# Side-chain swaps in a minibinder against an MTTase N-terminal domain

The target was the MTTase N-terminal domain of tRNA-2-methylthio-N(6)-dimethylallyladenosine synthase from Endomicrobium trichonymphae.

Target sequence: MNYLIETIGCQMNVCDSDMLVSIFSAYGASKANNLSEADVVILNTCSVRSQAEQKAFSYLGRVKEFKQKNPCIKIVVIGCMAERLGPNIKKRFSSVDLIIGAKDIGNAALKIMNLFRT

Starting binder sequence: SYLRLLKMLLQMAEGVENIQDLFFLAHVVARIYLKKNDPNSPLGRRVKSLYRKVMRRYRKYKKGKYTAKDERKAKKLKKAIRKFLRKAIAQQ

Predicted structure:
Amino acid sequence: MNYLIETIGCQMNVCDSDMLVSIFSAYGASKANNLSEADVVILNTCSVRSQAEQKAFSYLGRVKEFKQKNPCIKIVVIGCMAERLGPNIKKRFSSVDLIIGAKDIGNAALKIMNLFRT
Amino acid sequence: SYLRLLKMLLQMAEGVENIQDLFFLAHVVARIYLKKNDPNSPLGRRVKSLYRKVMRRYRKYKKGKYTAKDERKAKKLKKAIRKFLRKAIAQQ
């Protein structure tokens, strides 16, 4: 599994992204450097600022376009924006495979790995 | 930090629902702990033992030989890994 984590927000969600990298590396998953290398794209957003939300929605728009041409890629949204706006995100971006709120961040790695189980 | 990582692993342990989840948890916990800590310490020996026991149940699962007895053992191993993580956190 090759994973790409995009982090938009403050230092707190950077720490969560770093911990997910540690977990995936310990399992032996490989960090992707771009969308074309990734089996899963994980968008980590946690901000109350509208600017960070706009960046997150713009990024989701780009990944949605990429997935139309590359349908096997999985799209995951995590963090406090996922916690606050999860149903709206799924409605607006139906191609998103998994939404994990900030309260459930401890389960993110397990839920993401479940996307790749046969 | 390492402490925060251990706390995230403890949260992950709460979400374990099946042997595949338990294998992922045990593998990650063992690799993270043993990278940072003495493998011959009491907790180092414990995490290696827990990992081996989980691997035994997981190999049976992959071969289609996983039984209700294995599921009961897996539930006990989940509890044991949570206890291990709490002890590892307390040492920080």
């Amino acid at each position: 599994m090759n994973y790409l984590i995009e982090t938009i927000g403050c230092q707190m969600n950077v720490c969560d992204s770093d911990m997910l990298v540690s977990i995936f590396s310990a399992y032996g998953a490989s960090k992707a450097n771009n969308l074309s290398e990734a089996d899963v794209v994980i968008l980590n957003t946690c901000s109350v600022r509208s600017q960070a939300e706009q960046k997150a929605f713009s990024y989701l728009g780009r990944v949605k376009e990429f997935k139309q041409k590359n349908p096997c890629i999985k799209i995951v949204v995590i963090g406090c924006m996922a916690e606050r706006l999860g149903p709206n995100i799924k409605k607006r971006f139906s191609s998103v495979d998994l939404i994990i709120g900030a309260k459930d961040i401890g389960n993110a790695a397990l839920k993401i790995m479940n996307l790749f189980r046969t | 930090s390492y402490l925060r990582l251990l706390k995230m692993l403890l949260q992950m342990a709460e979400g374990v629902e099946n042997i595949q989840d338990l294998f992922f948890l045990a593998h990650v916990v063992a690799r993270i702990y043993l990278k940072k800590n003495d493998p011959n310490s009491p907790l180092g020996r414990r995490v290696k033992s827990l990992y081996r026991k989980v691997m035994r149940r997981y190999r049976k699962y992959k071969k289609g030989k996983y039984t209700a007895k294995d599921e009961r053992k897996a539930k006990k191993l989940k509890k044991a890994i949570r206890k291990f993580l709490r002890k590892a956190i307390a040492q920080q």

Every structure and binding outcome described here was predicted by computation rather than measured.

## Design 1: p.Asp21Asn + p.Ile32Met

Against the target, this form was predicted to perform far worse than the starting binder, which remained the baseline. In binder helix 2, Asp21 had formed a salt bridge with target Arg117 and rested against Leu110, while binder Ile32 had covered target Ile23 and Ala26. The variant could not be placed reliably on the target. Asparagine lacks the charge for that salt bridge, a plausible cost, but the effects of the two swaps could not be separated.

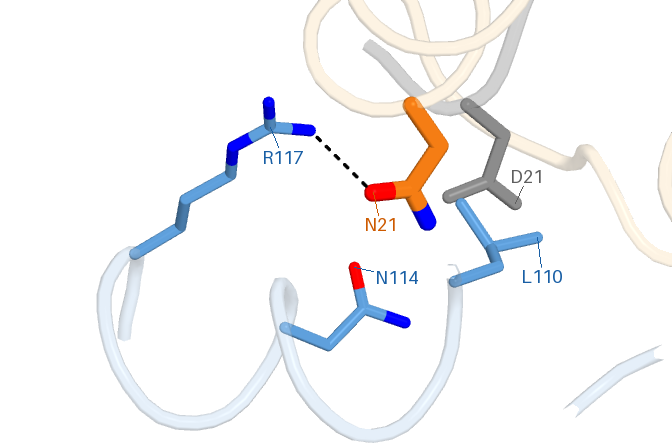
The p.Asp21Asn swap, with the old side chain in gray, the new one in orange, and target Leu110, Asn114 and Arg117 in blue. Each close-up shows one of several predicted models, with close polar atoms joined by dashes; some don't hold up in repeat predictions, and the text doesn't count them.

## Design 2: p.Val28Phe

The p.Val28Phe swap was expected to weaken binding severely and was dropped. Binder Val28, on helix 2, had sat against target Ile23 and Tyr27, and with phenylalanine there the modelling found no trustworthy binding arrangement. The likely reading is that an aromatic ring was too large for the space between the two helices.

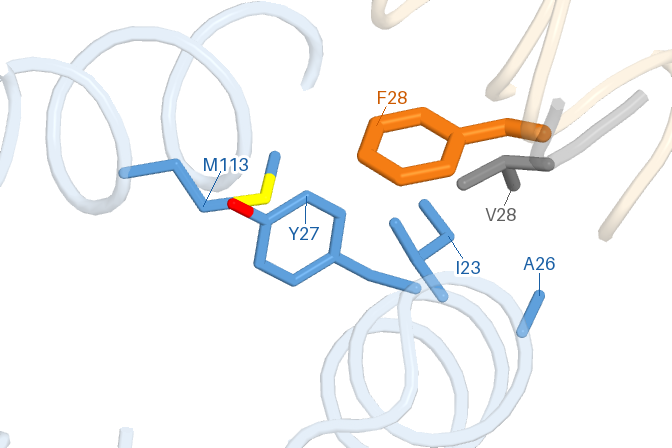
The p.Val28Phe swap beside target Ile23, Ala26, Tyr27 and Met113.

## Design 3: p.Val28Leu

Of the baseline and the p.Val28Leu variant, the better predicted binder was the baseline, by a wide margin. Valine's fit against target Ile23 and Tyr27 again gave way to an uncertain placement. Leucine is only one carbon larger, but it branches farther from the backbone. Together with the phenylalanine result, this suggested that the site needs a compact shape and that hydrophobicity alone is not enough.

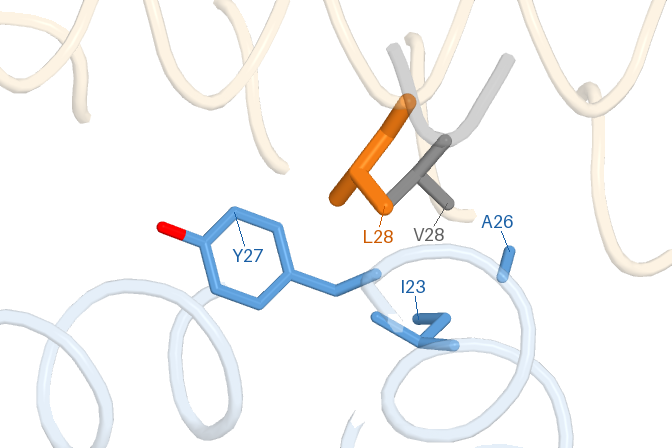
The p.Val28Leu swap beside target Ile23, Ala26 and Tyr27.

## Design 4: p.Gln20Leu

The computed outcome of p.Gln20Leu was a gain in binding, and the variant became the baseline. Binder Gln20, on helix 2, had lain against target Arg117 and shared a backbone hydrogen bond with it, and leucine kept both interactions. Leucine may have suited the aliphatic stretch of the arginine side chain, but the unchanged contacts did not explain the gain.

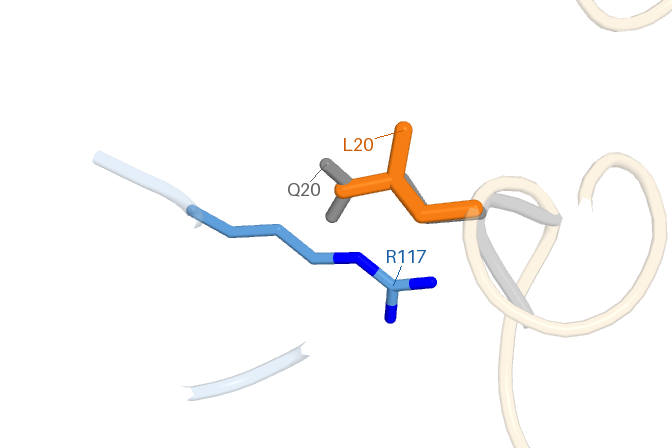
The p.Gln20Leu swap next to target Arg117.

## Design 5: p.Leu20Gln + p.Phe23Val

With p.Leu20Gln + p.Phe23Val in place, the binder was predicted to bind better, and both swaps were carried forward. The restored Gln20 met target Arg117 as before. Also on helix 2, binder Phe23 had only grazed target Tyr27, and valine made no consistent contact at all. Binder Met12 lost touch with target Ile23.

This baseline differed from the starting binder only by Val23, so its advantage over the start belonged to that swap. Perhaps a bulky ring that hardly engaged the target had been a hindrance, although no new contact accounted for the result.

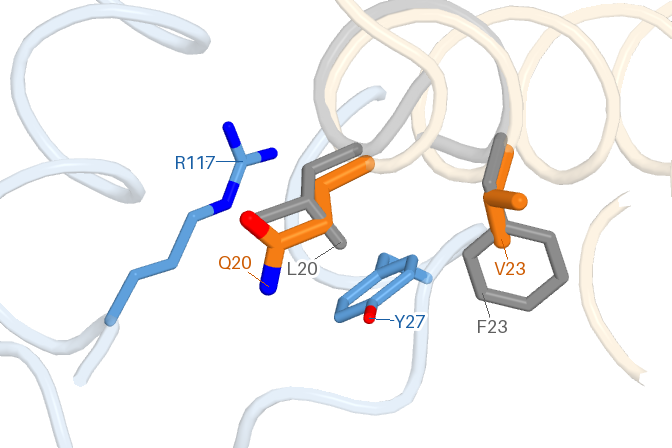
The p.Leu20Gln + p.Phe23Val swaps with target Tyr27 and Arg117.

## Design 6: p.Asp21Ser

Owing to p.Asp21Ser, the modelled complex weakened greatly, so Asp21 stayed. The salt bridge to target Arg117 disappeared, and serine merely brushed target Leu110 and Asn114. Neighbouring binder Gln20 also lost its backbone hydrogen bond to Arg117. This single swap suggested that the carboxylate both pairs with the arginine's charge and holds it where the rest of this end of helix 2 can engage it.

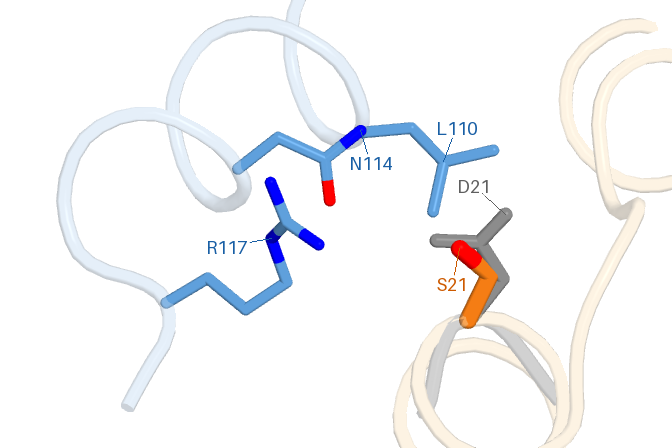
The p.Asp21Ser swap among target Leu110, Asn114 and Arg117.

## Design 7: p.Val23Glu

The p.Val23Glu form was predicted to outperform the baseline and took its place. Whereas binder Val23 had made no lasting contact, glutamate reached target Tyr27, lay against it and formed a hydrogen bond with it. A carboxylate is a good acceptor for a tyrosine hydroxyl, and the flexible chain behind it supplies reach. Neither phenylalanine nor valine could offer that bond, which probably explains the preference.

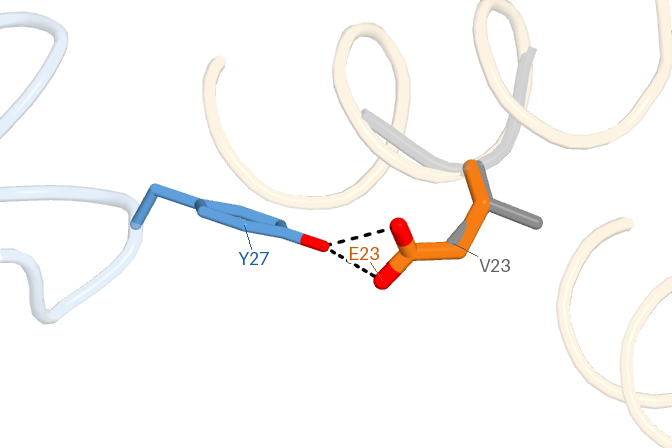
The p.Val23Glu swap next to target Tyr27.

## Design 8: p.Gly15Phe + p.Asp21Trp

This pair was expected to weaken binding sharply and was not kept. On binder helix 1, Gly15 had skimmed target Asn107 and Leu110, and phenylalanine made fuller contact with Asn107. Binder Trp21 stayed against target Leu110 and added contact and a hydrogen bond with Asn114, while binder Met12 regained target Ile23.

The salt bridge to target Arg117, however, was gone. As in the asparagine and serine variants, losing that charge went with a large predicted loss, here despite the added contacts. The new bulk at position 15 may also have contributed.

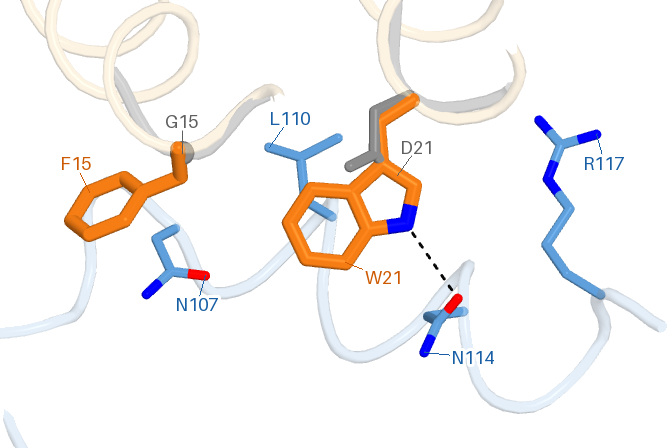
The p.Gly15Phe + p.Asp21Trp swaps with target Asn107, Leu110, Asn114 and Arg117.

## Design 9: p.Gln20Met

Between the baseline and the p.Gln20Met variant, neither stood out as the better predicted binder, and Gln20 remained. Methionine preserved the backbone hydrogen bond and the contact with target Arg117. A bond made through the backbone can survive many side-chain changes, which may explain the tolerance. The earlier gain with leucine, in a different background, did not appear to reflect a general preference for hydrophobic residues.

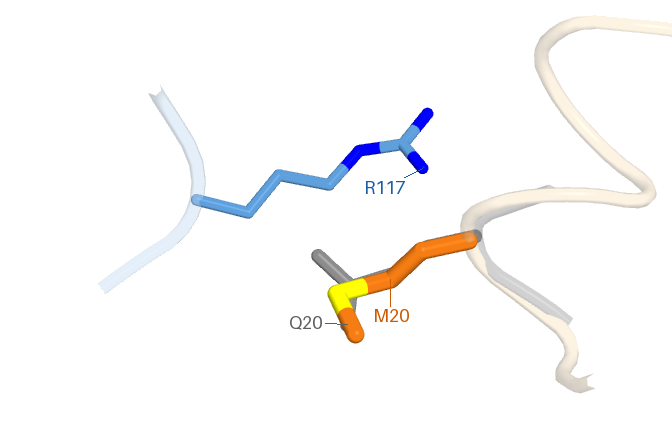
The p.Gln20Met swap next to target Arg117.

## Design 10: p.Leu5Tyr + p.Phe24Val

The predicted outcome of these swaps was a large loss of binding, and the baseline stood. Binder Phe24, on helix 2, had spanned two target helices, touching Ile23 and Tyr27 on one and Ala109, Leu110 and Met113 on the other. Valine no longer reached Ile23 or Ala109. On binder helix 1, Tyr5 kept leucine's contacts with target Met19 and Ser22 and hydrogen-bonded to the serine, but gave up Ile23.

Binder Ile32 lost target Ile23 as well. There were gains elsewhere: a salt bridge from binder Arg4 to target Asp16, a hydrogen bond from binder Gln11 to the backbone of target Gly106, and contact between binder Val28 and target Ala26. These apparently could not offset the poorer hydrophobic fit, though neither swap could be blamed alone.

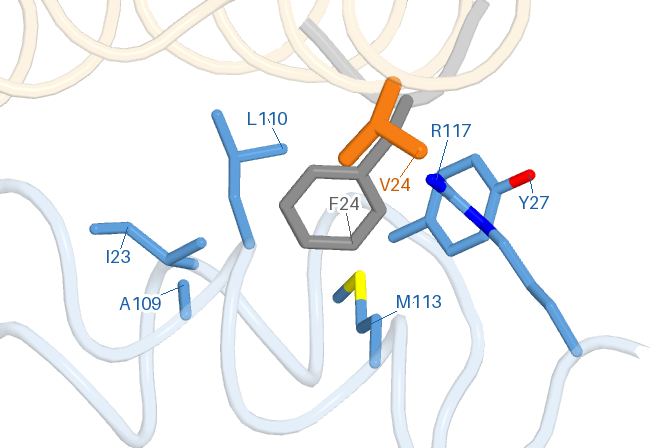
The p.Phe24Val swap among target Ile23, Tyr27, Ala109, Leu110, Met113 and Arg117.

## Design 11: p.Met12Arg + p.Ile32Val

With these swaps in place, the binder was predicted to bind far worse, and neither was retained. Binder Met12, on helix 1, had leaned on target Leu110, and binder Ile32 on target Ile23 and Ala26. The variant yielded no dependable model of the complex. Arginine would bring a charge against a nonpolar surface, and valine would shorten the reach of position 32, so either or both could have been responsible.

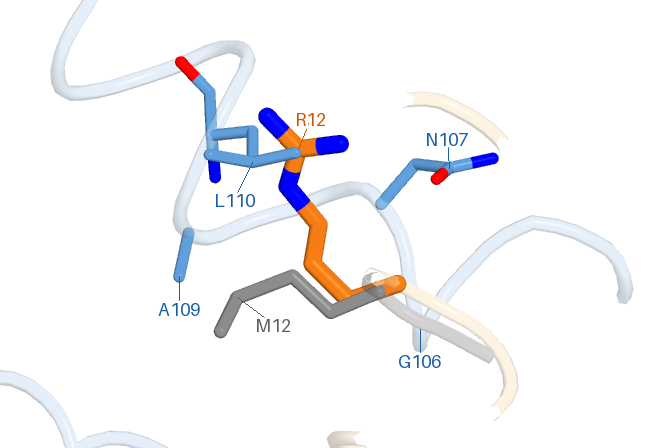
The p.Met12Arg swap, with the variant overlaid on the earlier design's pose, near target Gly106, Asn107, Ala109 and Leu110.

## Design 12: p.Leu5Phe + p.Ile32Val

Owing to this pair, the modelled complex weakened, and the baseline was kept. Binder Phe5 still met target Ser22 and Ile23 but lost Met19. Binder Val32 lost target Ile23 and retained only a glancing contact with Ala26. Both swaps thinned the coverage of the same target helix, a plausible shared cause. The previous design also carried Val32 and fared worse still, which hinted that Arg12 had imposed a cost of its own.

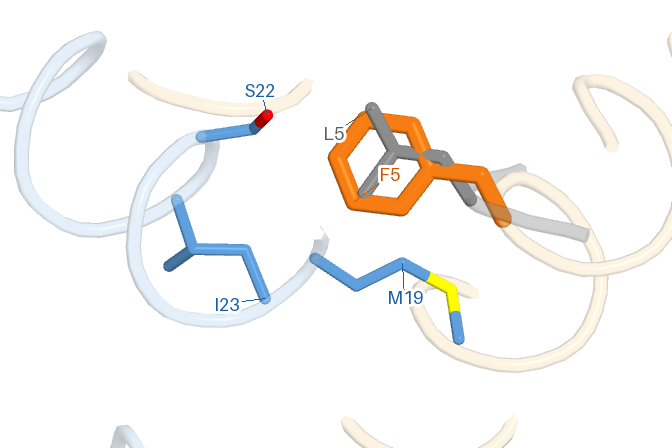
The p.Leu5Phe swap beside target Met19, Ser22 and Ile23.

## Design 13: p.Leu9Met

Against the target, the p.Leu9Met form was predicted to perform on a par with the baseline, so Leu9 stayed. That helix 1 leucine had touched target Ile23, whereas methionine made no persistent contact. The interaction seemed dispensable, perhaps because binder Leu5, Met8, Phe24, Val28 and Ile32 already surrounded the same target residue.

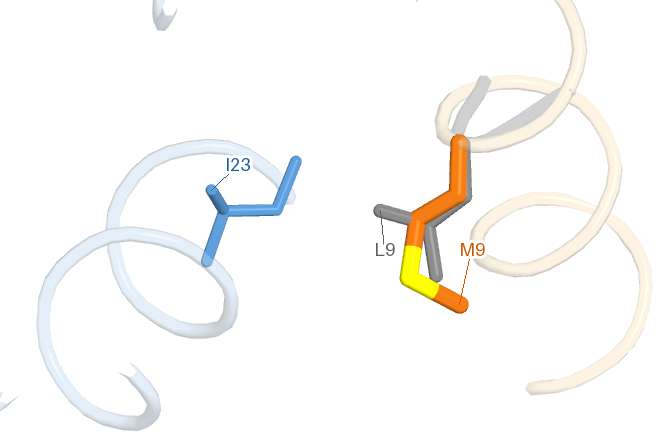
The p.Leu9Met swap near target Ile23.

## Design 14: p.Gln20Glu

The p.Gln20Glu swap was expected to leave binding about as it was and was not adopted. Glutamate kept the backbone hydrogen bond and the contact with target Arg117, but formed no salt bridge with it. Placing a negative charge near an arginine evidently did not guarantee a pairing, possibly because binder Asp21 already occupied the suitable position.

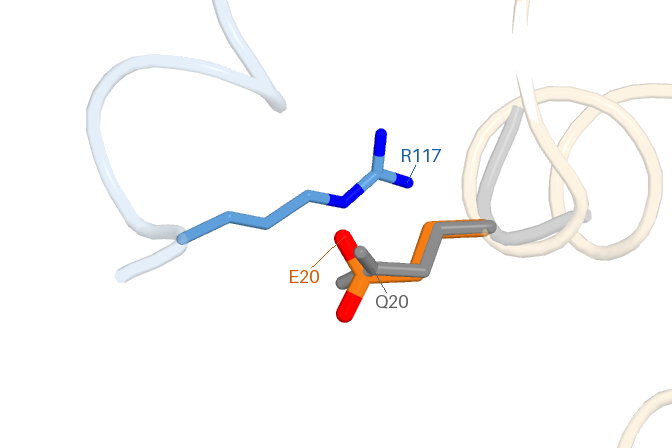
The p.Gln20Glu swap next to target Arg117.

## Design 15: p.Arg82Ile

Of the baseline and the p.Arg82Ile variant, neither was clearly the better binder in the predictions, and Arg82 remained. Position 82 lay on binder helix 4, away from the interface, and neither side chain engaged the target. That distance probably explains why exchanging a charged residue for a hydrophobic one mattered so little.

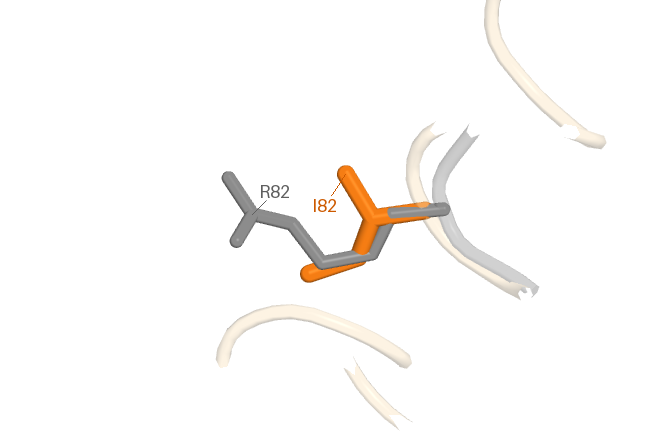
The p.Arg82Ile swap, with no target residue near enough to be drawn.

## Design 16: p.His27Phe + p.Arg31Met

The computed outcome of these helix 2 swaps was a loss of binding, and both were discarded. Binder His27 had rested against target Tyr27, and phenylalanine kept that contact while adding Ala26. Binder Arg31 had lain against target Ala26, which methionine scarcely reached. Binder Met12 also regained target Ile23.

The contacts did not clearly explain the loss. Polar side chains may suit these positions better if they remain partly exposed to water, but neither swap was tried alone.

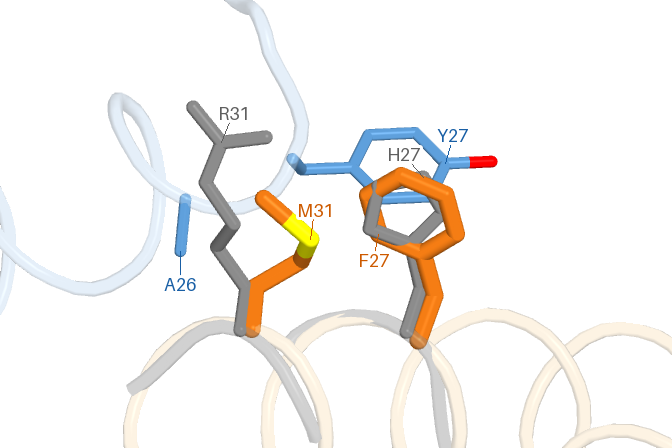
The p.His27Phe + p.Arg31Met swaps with target Ala26 and Tyr27.

## Design 17: p.Gln11Leu + p.Phe24Trp

With this pair in place, predicted binding was much poorer, and the baseline held. On binder helix 1, Leu11 stayed against target Gly106 but could not make glutamine's hydrogen bond to the backbone of target Lys103. Binder Trp24 kept all of phenylalanine's partners and also reached the target's own Phe24, while binder Met8 lost target Ile105. The larger indole may have wedged the surfaces out of their best fit, although this design could not separate that effect from the swap at position 11.

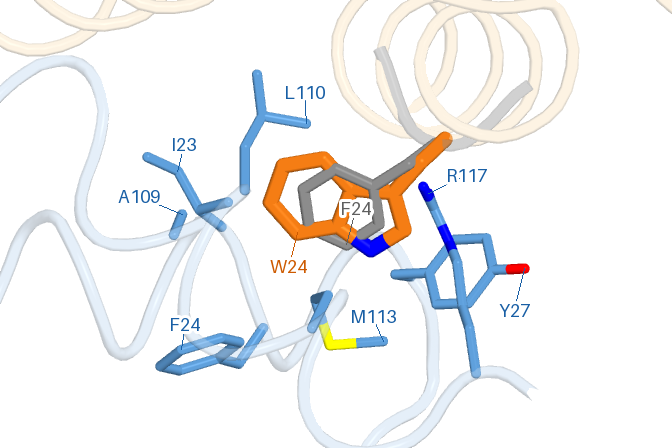
The binder's p.Phe24Trp swap among target Ile23, Phe24, Tyr27, Ala109, Leu110, Met113 and Arg117.

## Design 18: p.Gln11Thr

With p.Gln11Thr, the modelled complex stayed about as strong as before, and Gln11 was retained. Threonine kept the contact with target Gly106 but lost the hydrogen bond to the backbone of target Lys103. That bond therefore looked expendable, making Trp24 the likelier problem in the previous design, though a penalty specific to Leu11 remained possible.

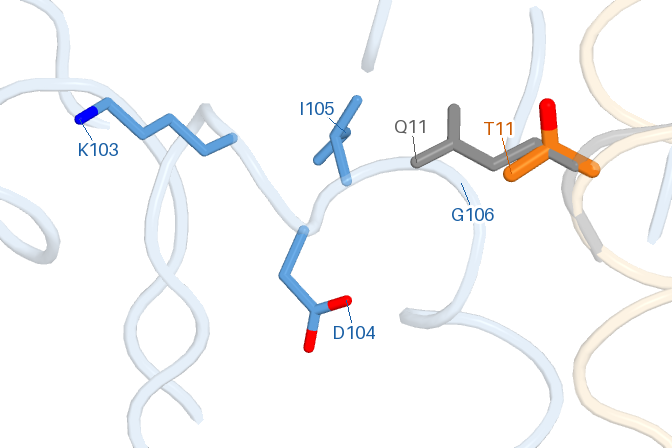
The p.Gln11Thr swap beside target Lys103, Asp104, Ile105 and Gly106.

## Design 19: p.Gln11Arg

The p.Gln11Arg form was predicted to perform much like the baseline and did not replace it. Arginine also kept target Gly106 and lost the bond to Lys103, while binder Phe24 picked up a contact with target Phe24. With both a short polar residue and a long charged one accepted, position 11 appeared undemanding.

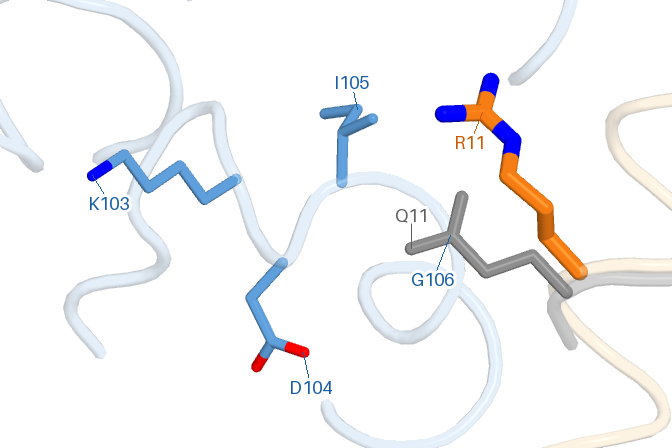
The p.Gln11Arg swap beside target Lys103, Asp104, Ile105 and Gly106.

## What the predictions favor for this target

The best binder overall was design 7, which had a confidently modelled interface and was predicted to bind far better than the starting sequence. Because position 20 had returned to glutamine, its only net change was p.Phe23Glu.

Final binder sequence: SYLRLLKMLLQMAEGVENIQDLEFLAHVVARIYLKKNDPNSPLGRRVKSLYRKVMRRYRKYKKGKYTAKDERKAKKLKKAIRKFLRKAIAQQ

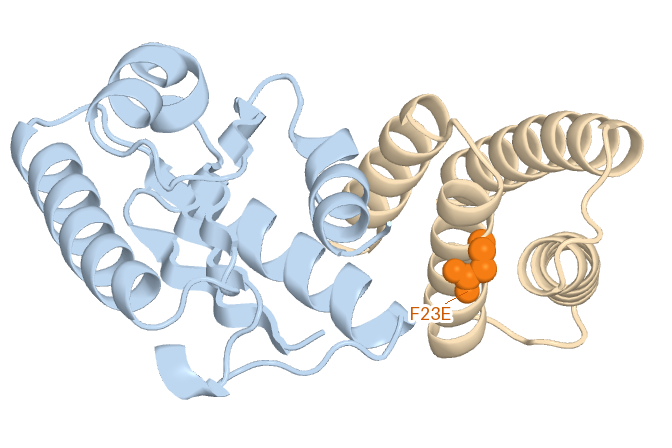
The whole final complex, with the target in pale blue, the binder in pale orange, and the changed side chain, Glu23, as orange spheres.

The predictions favor a closely fitted hydrophobic face on binder helices 1 and 2. Phe24 bridges the target helices carrying Ile23 and Leu110, and compact Val28 sits against target Ile23 and Tyr27. Binder Leu5, Met8, Met12 and Ile32 extend that face over target Met19, Ile23, Ala26, Ile105 and Leu110. Larger residues at position 28 are best avoided. Resizing Phe24, putting an aromatic ring at 5, charging position 12 and shortening Ile32 also look risky, though that evidence came only from paired swaps.

Around this core, the predictions favor specific polar partners: binder Asp21 for a salt bridge with target Arg117, and binder Glu23 for a hydrogen bond with target Tyr27. Every design lacking Asp21 was predicted to bind far worse, and binder His27 and Arg31 were better left polar than made hydrophobic together. Binder positions 9, 11, 20 and 82 allow more freedom. Extra contacts elsewhere should not come at the price of the salt bridge or the fit of the core.